Target, phosphohistidine phosphatase from Lewinellaceae: MKQVYFVRHAKSSWADPNLKDHDRPLNSRGKRDAPDMAARLAKSGLKVDGILTSSAKRTRQTAKVFAEAFGLGKDRILKEKQLYHAGPRTIEKCVRQLPDDWNTVLVFGHNPGYTEVANHLRNDDYIGNVPTCGIVGSELKVKKWSDWEMARAQRSAYYYPKQKK

Starting design, an 89-residue minibinder: RRKLYIRLQLVDDNGKLIEVEYIFEFPGDISKSFLDDEDDLAELALYAVRQTGDPEMEKLAEKYLQKLMKGDPSKFLKKIGGFSIKFIE

Backbone model:
């Protein structure tokens, strides 16, 4: 069983107009939402083997909060520049390259690709927008990540910051 | 099924106007909340530029967004001269 939880970065800051988009950090809302959402995912009893993150600062900051919540060290966090504003095809390619001894992975990235992912997974309930720090869970019975296919994976969870608990 | 039309007007280093158009298609109705969030608007703009496959366009789009973000970002995302988003069909 391979499980992937797609996590859109938490709310970012626009306060410094001299920063490149890649380097924009989380804002105060994002710094509150990220630990709240990490705790919410941890309450599900999920055990996480590793993290894959876009290279953007806002995704790396969000991923660090989740890594702390799940007790993951730096050796369990992979950066992937190709996830920076990636579409579903590129996201699938990155997932298929994950270490095979990892069975449950959090993957941090960006919209609109993540809203597309949510709806390309097998599902009966269309999601119109995955908000910042939204989490889309998926599962597929395969032994190797190279056998993972987005169209075959079942959407298993959907959490977001303003959802009733 | 609703589609989301994205139009960007970018100015290259020589002062030449370049226009990027992209139609974002979903299998169902897109939430109007895509239009209410600065992160969504910026991410849509950069995503559309990446679909051109042109690394120079991507660099220009990042530069353009940074310049337009000076001051009030909410004004920028709602009423920028070179950026528009609307539902079509």
């Amino acid at each position: 069983m391979k499980q992937v939880y797609f996590v859109r970065h938490a709310k970012s800051s626009w306060a410094d107009p001299n920063l490149k988009d890649h380097d924009r950090p989380l804002n105060s809302r994002g710094k509150r939402d990220a630990p709240d959402m990490a705790a919410r995912l941890a309450k599900s009893g999920l055990k996480v083997d590793g993290i894959l993150t876009s290279s953007a600062k806002r995704t790396r900051q969000t991923a660090k909060v989740f890594a702390e919540a799940f007790g993951l060290g730096k050796d369990r966090i992979l950066k992937e520049k190709q996830l920076y504003h990636a579409g579903p095809r590129t996201i699938e390619k990155c997932v298929r390259q994950l270490p095979d001894d990892w069975n449950t992975v959090l993957v941090f990235g960006h919209n609109p690709g993540y809203t597309e992912v949510a709806n390309h997974l097998r599902n009966d309930d269309y999601i119109g927008n995955v908000p910042t720090c939204g989490i889309v869970g998926s599962e597929l019975k395969v032994k190797k990540w190279s056998d993972w296919e987005m169209a075959r994976a079942q959407r298993s969870a959907y959490y977001y910051p303003k959802q009733k608990k | 099924r609703r589609k989301l039309y994205i139009r960007l007007q970018l100015v290259d280093d020589n002062g030449k106007l370049i226009e990027v158009e992209y139609i974002f298609e979903f299998p169902g109705d897109i939430s109007k909340s895509f239009l209410d969030d600065e992160d969504d608007l910026a991410e849509l703009a950069l995503y559309a530029v990446r679909q051109t496959g042109d690394p120079e366009m991507e660099k220009l789009a990042e530069k353009y967004l940074q310049k337009l973000m000076k001051g009030d970002p909410s004004k920028f995302l709602k009423k920028i001269g070179g950026f528009s988003i609307k539902f079509i069909e």

The site included a basic patch on the target (R8, H9, K11, R24), flanked by W14 and D21 on one side and P112, E116 and Y126 on the other. The binder's helix 1 crossed the patch, helix 2 lay toward W14 and D21, and strand 2 and the following loop covered the opposite flank. Every effect described here comes from rating a predicted structure, so neither structures nor outcomes were measured.

## Trial 1: Q66P

Binder Q66, in helix 2, hydrogen-bonded to the backbone of target L19. With proline there, the design ranked higher and became the running best. P66 rested against target W14, P17, D21 and R24, suggesting that a compact ring suited this surface.

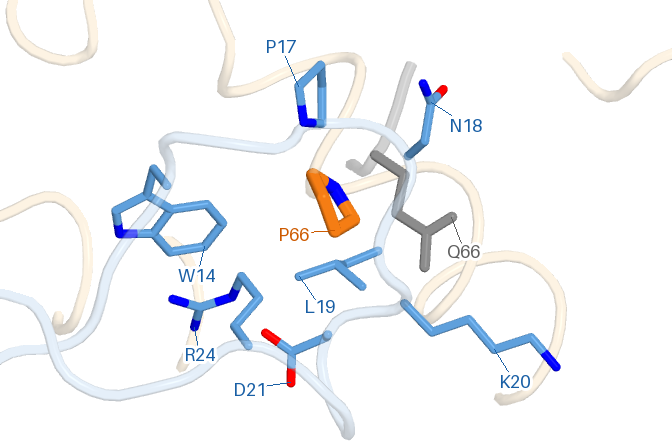
Q66P near target W14, P17, L19 and D21, with the old side chain gray, the new one orange and target residues blue. Each close-up shows one of several predicted models, with close polar atoms joined by dashes; the text goes by what most predictions agree on, which may be fewer bonds.

## Trial 2: F24I/D29P

Binder F24, in strand 2, touched target P112, and loop residue D29 made a backbone hydrogen bond to target Y126. Predicted affinity rose sharply, and both substitutions were kept. I24 only grazed P112, while P29 lay against Y126. Ring-to-ring contact or a stiffer loop may have helped, though neither substitution was tested alone.

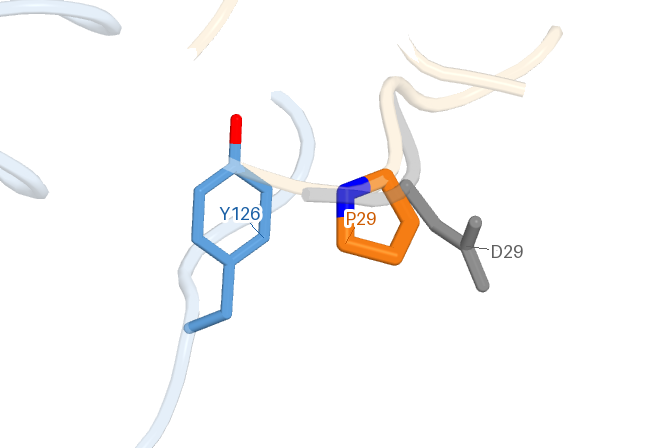
D29P beside target Y126.

## Trial 3: F34Y/E62D

Binder loop residue F34 contacted target N111, P112, T115 and N129; E62, in helix 2, met target Y84 and the D21 backbone. Predicted binding improved, making this the running best. Y34 hydrogen-bonded to T115. The shorter D62 added hydrogen bonds to the backbone of target D21 and H22, which may have outweighed the like charge on D21.

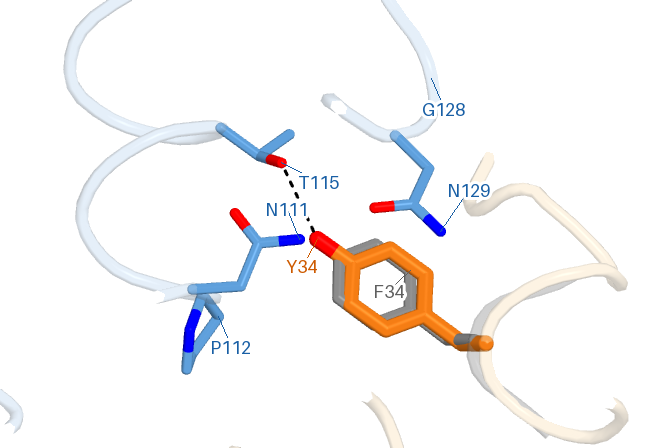
F34Y among target N111, P112, T115 and N129.

## Trial 4: E43K

Binder E43, in helix 1, formed a salt bridge with target R8, hydrogen-bonded to H9 and the N111 backbone, and touched H85 and H110. The variant ranked far lower and was dropped. K43 lost those bonds and put a positive charge beside R8, probably turning attraction into repulsion.

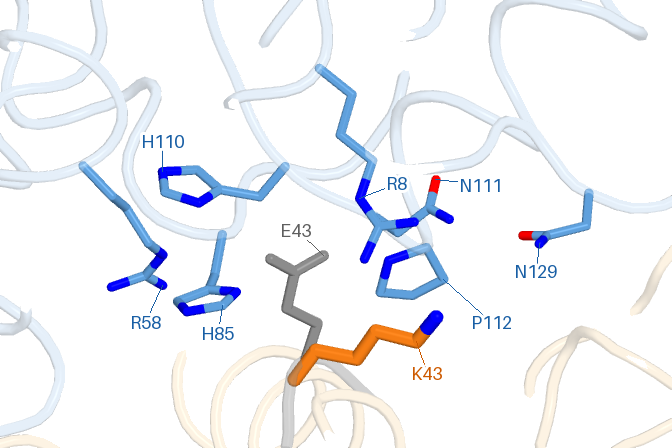
E43K near target R8, H85, H110 and N111.

## Trial 5: P27E/D39E/Y47V

Binder loop residue P27 touched target Y126. In helix 1, D39 paired with target K11 and R24, while Y47 covered A86, G87 and P112 and hydrogen-bonded to E116. Predicted affinity fell steeply. E27 bonded to target H120, E39 traded K11 for R58, and V47 reached only H85 and P112. Losing the tyrosine's coverage was one plausible cost.

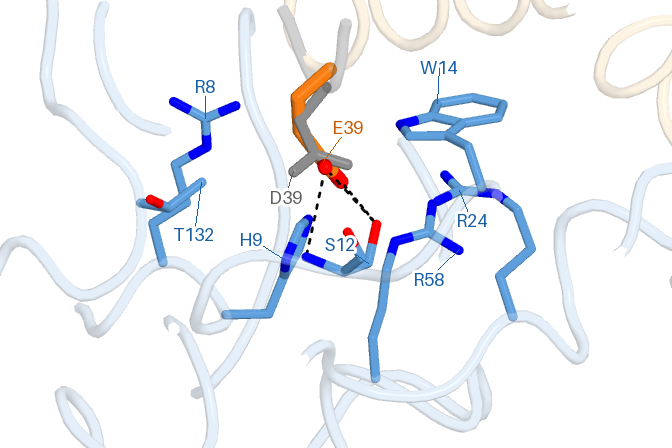
D39E near target S12, W14, R24 and R58.

## Trial 6: F26D/L46A/K67Y

Binder F26, in the loop, lay against target T115 and E116; L46, in helix 1, against D21 and H85; and K67, in helix 2, against P17, with a hydrogen bond to N18. Predicted binding was greatly reduced. Y67 kept both partners, but D26 merely brushed Y126 and A46 lost D21, pointing to lost nonpolar bulk.

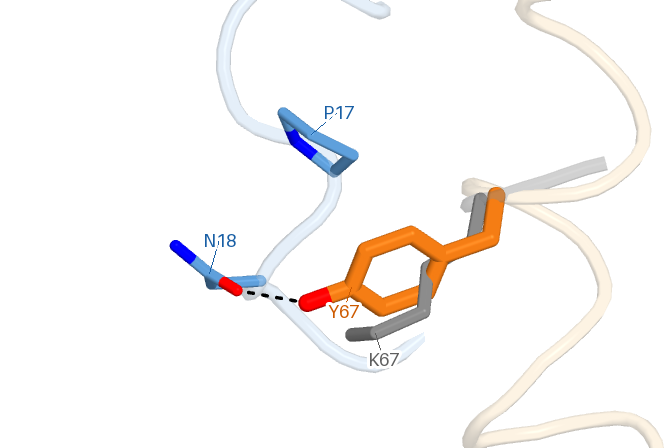
K67Y beside target P17 and N18.

## Trial 7: E43H

Binder E43 still held its salt bridge to target R8. Histidine in its place ranked far below the running best. H43 hydrogen-bonded to target H9 and R58, but these bonds apparently could not replace a negative charge facing R8.

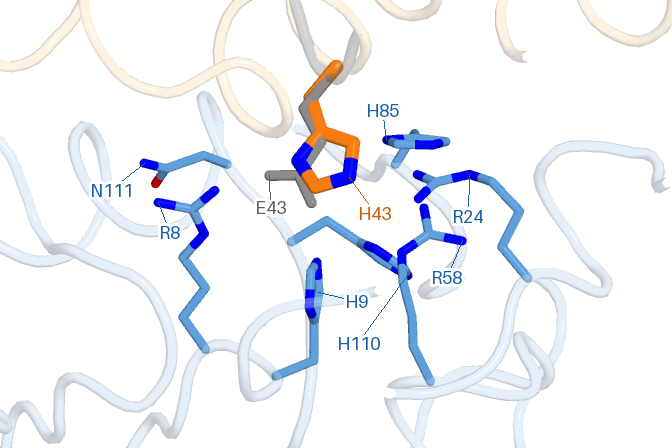
E43H near target R8, H9, R58 and H85.

## Trial 8: F26Q/L46S/R50M

Binder F26 touched target T115 and E116, L46 touched D21 and H85, and R50, in helix 1, bonded to the backbone of Q82 and Y84. Predicted affinity fell. Q26 hydrogen-bonded to target Y126, S46 kept only H85, and M50, whose side chain cannot donate hydrogen bonds, made little contact. Any of these changes could have contributed.

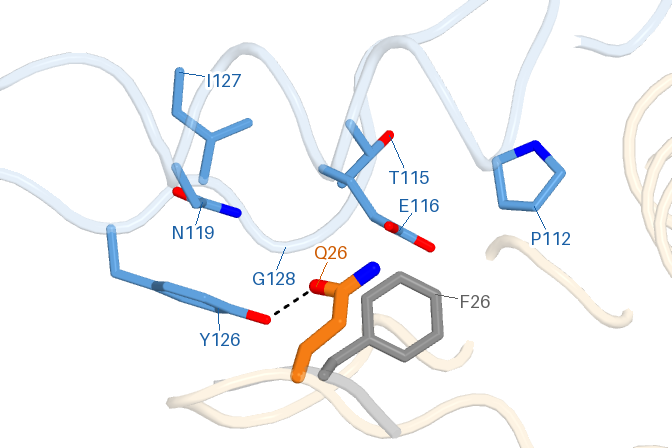
F26Q near target T115, E116 and Y126.

## Trial 9: A42K/E43R

Binder A42, in helix 1, sat against target W14, and E43 paired with R8. The design ranked far lower. Its placement on the target was too uncertain to read contacts, although positive charges facing a basic patch would be expected to repel it.

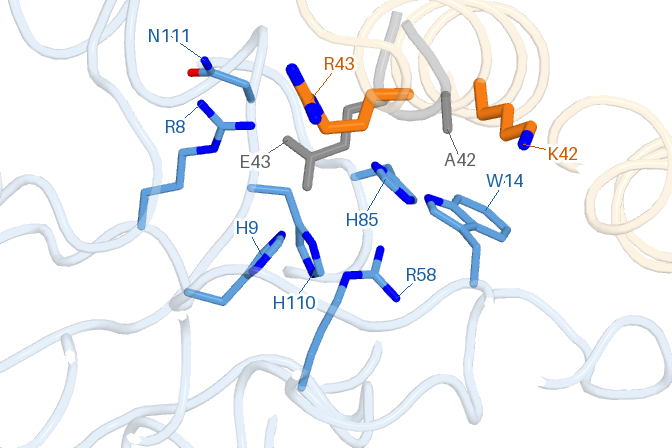
A42K/E43R with target R8, H9, W14 and H85.

## Trial 10: E25K/D40N/D62E

Binder E25, in strand 2, had no consistent partner. D40, in helix 1, paired with target R8 and bonded to N111 and N129, and D62 held the D21 and H22 backbone. Predicted binding was reduced. K25 skimmed target E116, N40 exchanged the salt bridge for a hydrogen bond, and E62 lost H22, perhaps because it was too long.

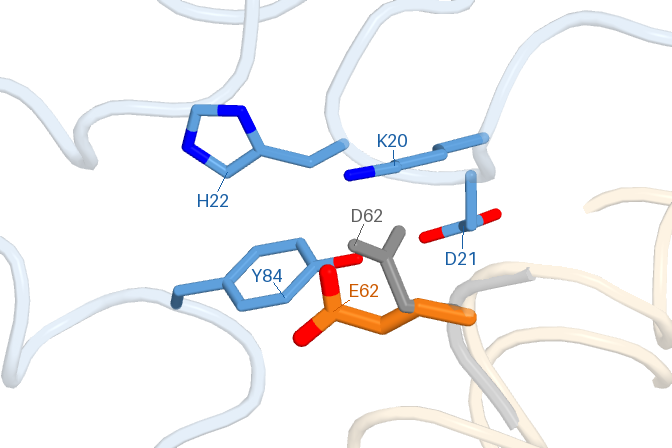
D62E near target K20, D21, H22 and Y84.

## Trial 11: Y34S/E43N

Binder Y34 hydrogen-bonded to target T115, and E43 engaged R8, H9 and N111. Predicted affinity fell a long way. S34 touched only target N129, and N43 touched H85 and N111 without bonding. This fitted a need for negative charge at 43, though the smaller S34 may have shared the blame.

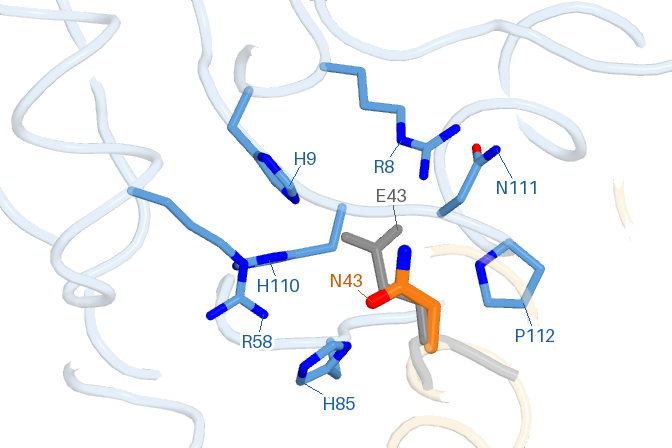
E43N near target R8, H9, H85 and N111.

## Trial 12: G28V/S31Q

In the binder loop, G28 made a backbone hydrogen bond to target Y126, and S31 lay against target G128. The pair ranked much lower. V28 kept its bond, but Q31 found no lasting partner and binder P29 left Y126. The larger side chains may have displaced the loop.

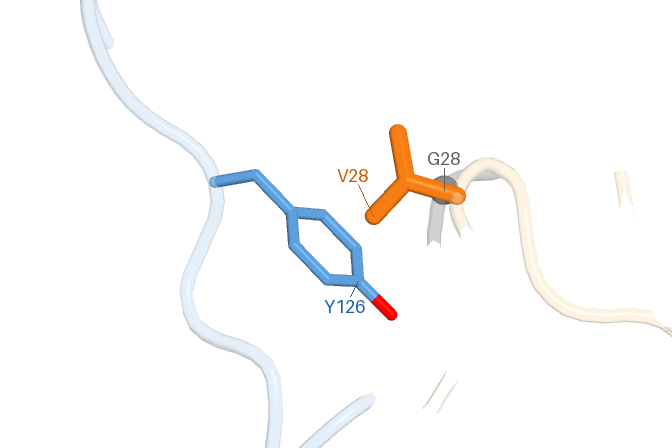
G28V beside target Y126.

## Trial 13: P27K/E38W/P66Y

Binder P27 touched target Y126, E38 in helix 1 touched W14, and P66 touched P17 and D21. Predicted binding was sharply reduced. K27 moved to target H120, W38 stayed on W14, and Y66 spread across the W14 loop, bonding to its backbone but leaving D21. With so much new contact, the loss had no clear explanation.

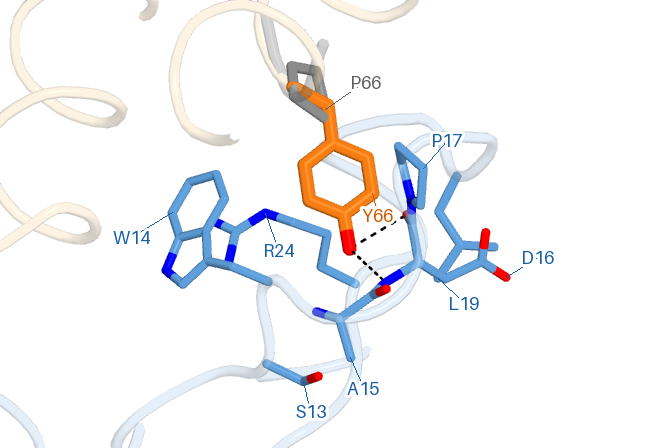
P66Y near target W14, A15, D16 and P17.

## Trial 14: Y34F/K67R

Binder Y34 hydrogen-bonded to target T115, and K67 to target N18. Predicted binding was essentially unchanged, and the running best stood. Both bonds disappeared, but F34 regained contact with target N111 and P112, and R67 stayed on P17. The tyrosine hydroxyl thus seemed dispensable.

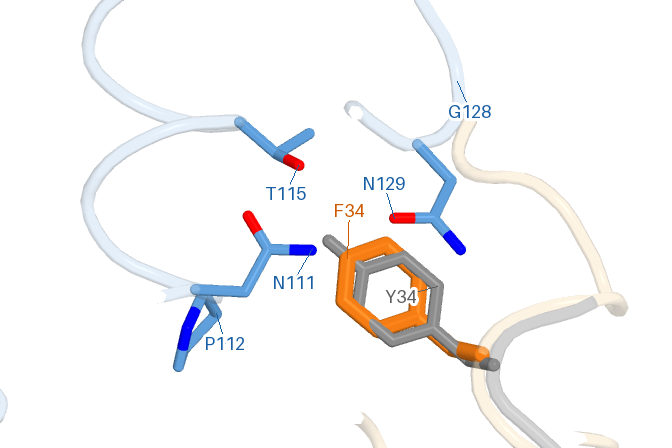
Y34F among target N111, P112, T115 and N129.

## Trial 15: S31N/Y47D

Binder S31 met target G128, and Y47 spanned target A86, G87, P112 and E116. Predicted affinity fell heavily. N31 still reached G128, whereas D47 kept only P112. As with valine, the missing aromatic ring was a likely cost, here perhaps compounded by an acid near E116.

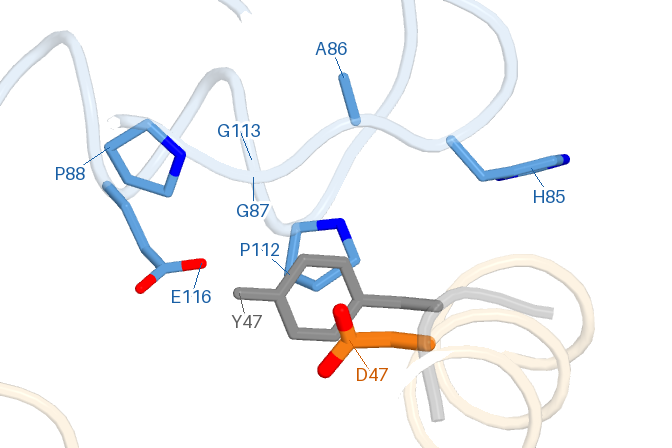
Y47D near target A86, G87, P112 and E116.

## Trial 16: P27V/G28K/D40N

Binder P27 and G28 both met target Y126, and D40 paired with target R8. This combination ranked higher and became the running best. V27 made a backbone hydrogen bond to target E116 and touched N119 and H120, while K28 lay along N119 and Y126. N40 hydrogen-bonded to R8, which gained a salt bridge from binder D37. Since D40N had also appeared in a lower-ranked design, the loop's new contacts may explain the gain.

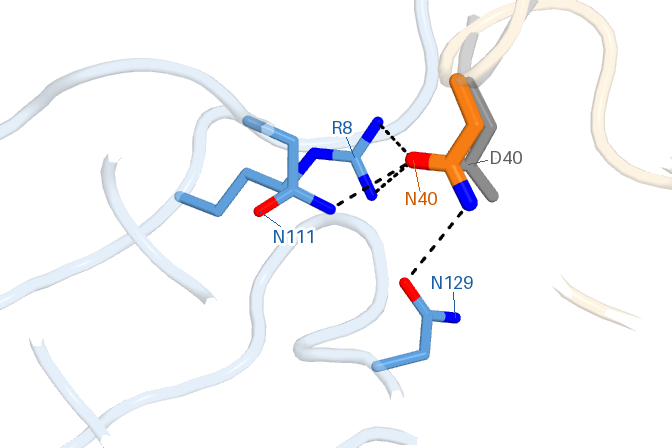
D40N beside target R8, N111 and N129.

## Trial 17: P29I/P66K

Binder P29 rested on target Y126, and P66 on target P17, D21 and R24. Replacing both ranked far lower. I29 made only a backbone bond to Y126, and binder V27 lost target E116 and N119. K66 bonded to the target's N18 and L19 backbone but left D21 and R24. The prolines had probably supplied both fit and rigidity.

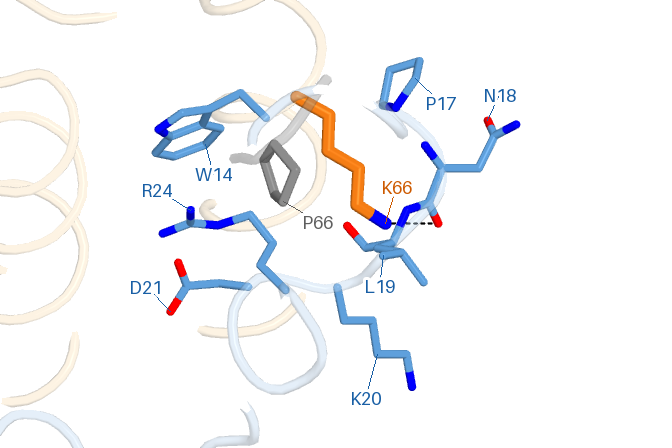
P66K near target P17, N18, L19 and D21.

## Final design

The best design came from trial 16 and carried F24I/P27V/G28K/D29P/F34Y/D40N/E62D/Q66P. It ranked far above the start, with a confidently predicted interface.

Final sequence: RRKLYIRLQLVDDNGKLIEVEYIIEFVKPISKSYLDDEDNLAELALYAVRQTGDPEMEKLADKYLPKLMKGDPSKFLKKIGGFSIKFIE

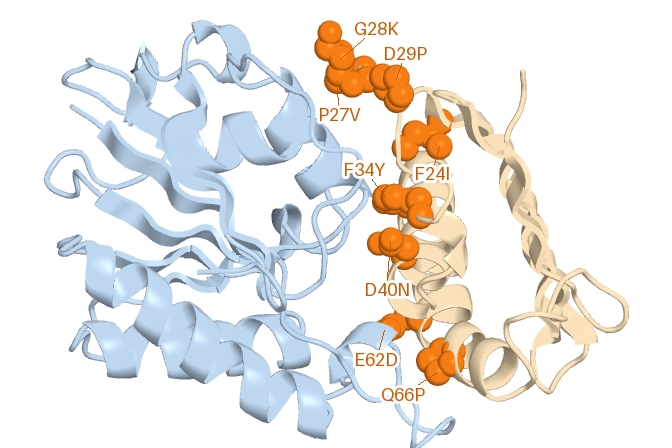
The final complex, with the target pale blue, the binder pale orange and side chains that differ from the start as orange spheres.

## What the target wants

The predictions most clearly favored glutamate at binder position 43, facing target R8 and H9; every replacement design ranked far lower. Binder D37 and D39 supplied further acids for the basic patch, while position 40 accepted aspartate or asparagine.

Around that core, they favored proline at binder 66 against target P17 and D21 and, on evidence from combined substitutions, proline at 29 against target Y126. The same weaker evidence supported binder V27 and K28 near target N119, a small serine at 31, either aromatic tried at 34, and bulky side chains at F26, L46 and Y47. Binder R50 and D62 suited the target's exposed backbone.

The predictions argued against positive charge beside target R8, shrinking the binder's large nonpolar side chains at 26, 46 and 47, and trading its interface prolines at 29 and 66 for larger residues, even where new hydrogen bonds appeared.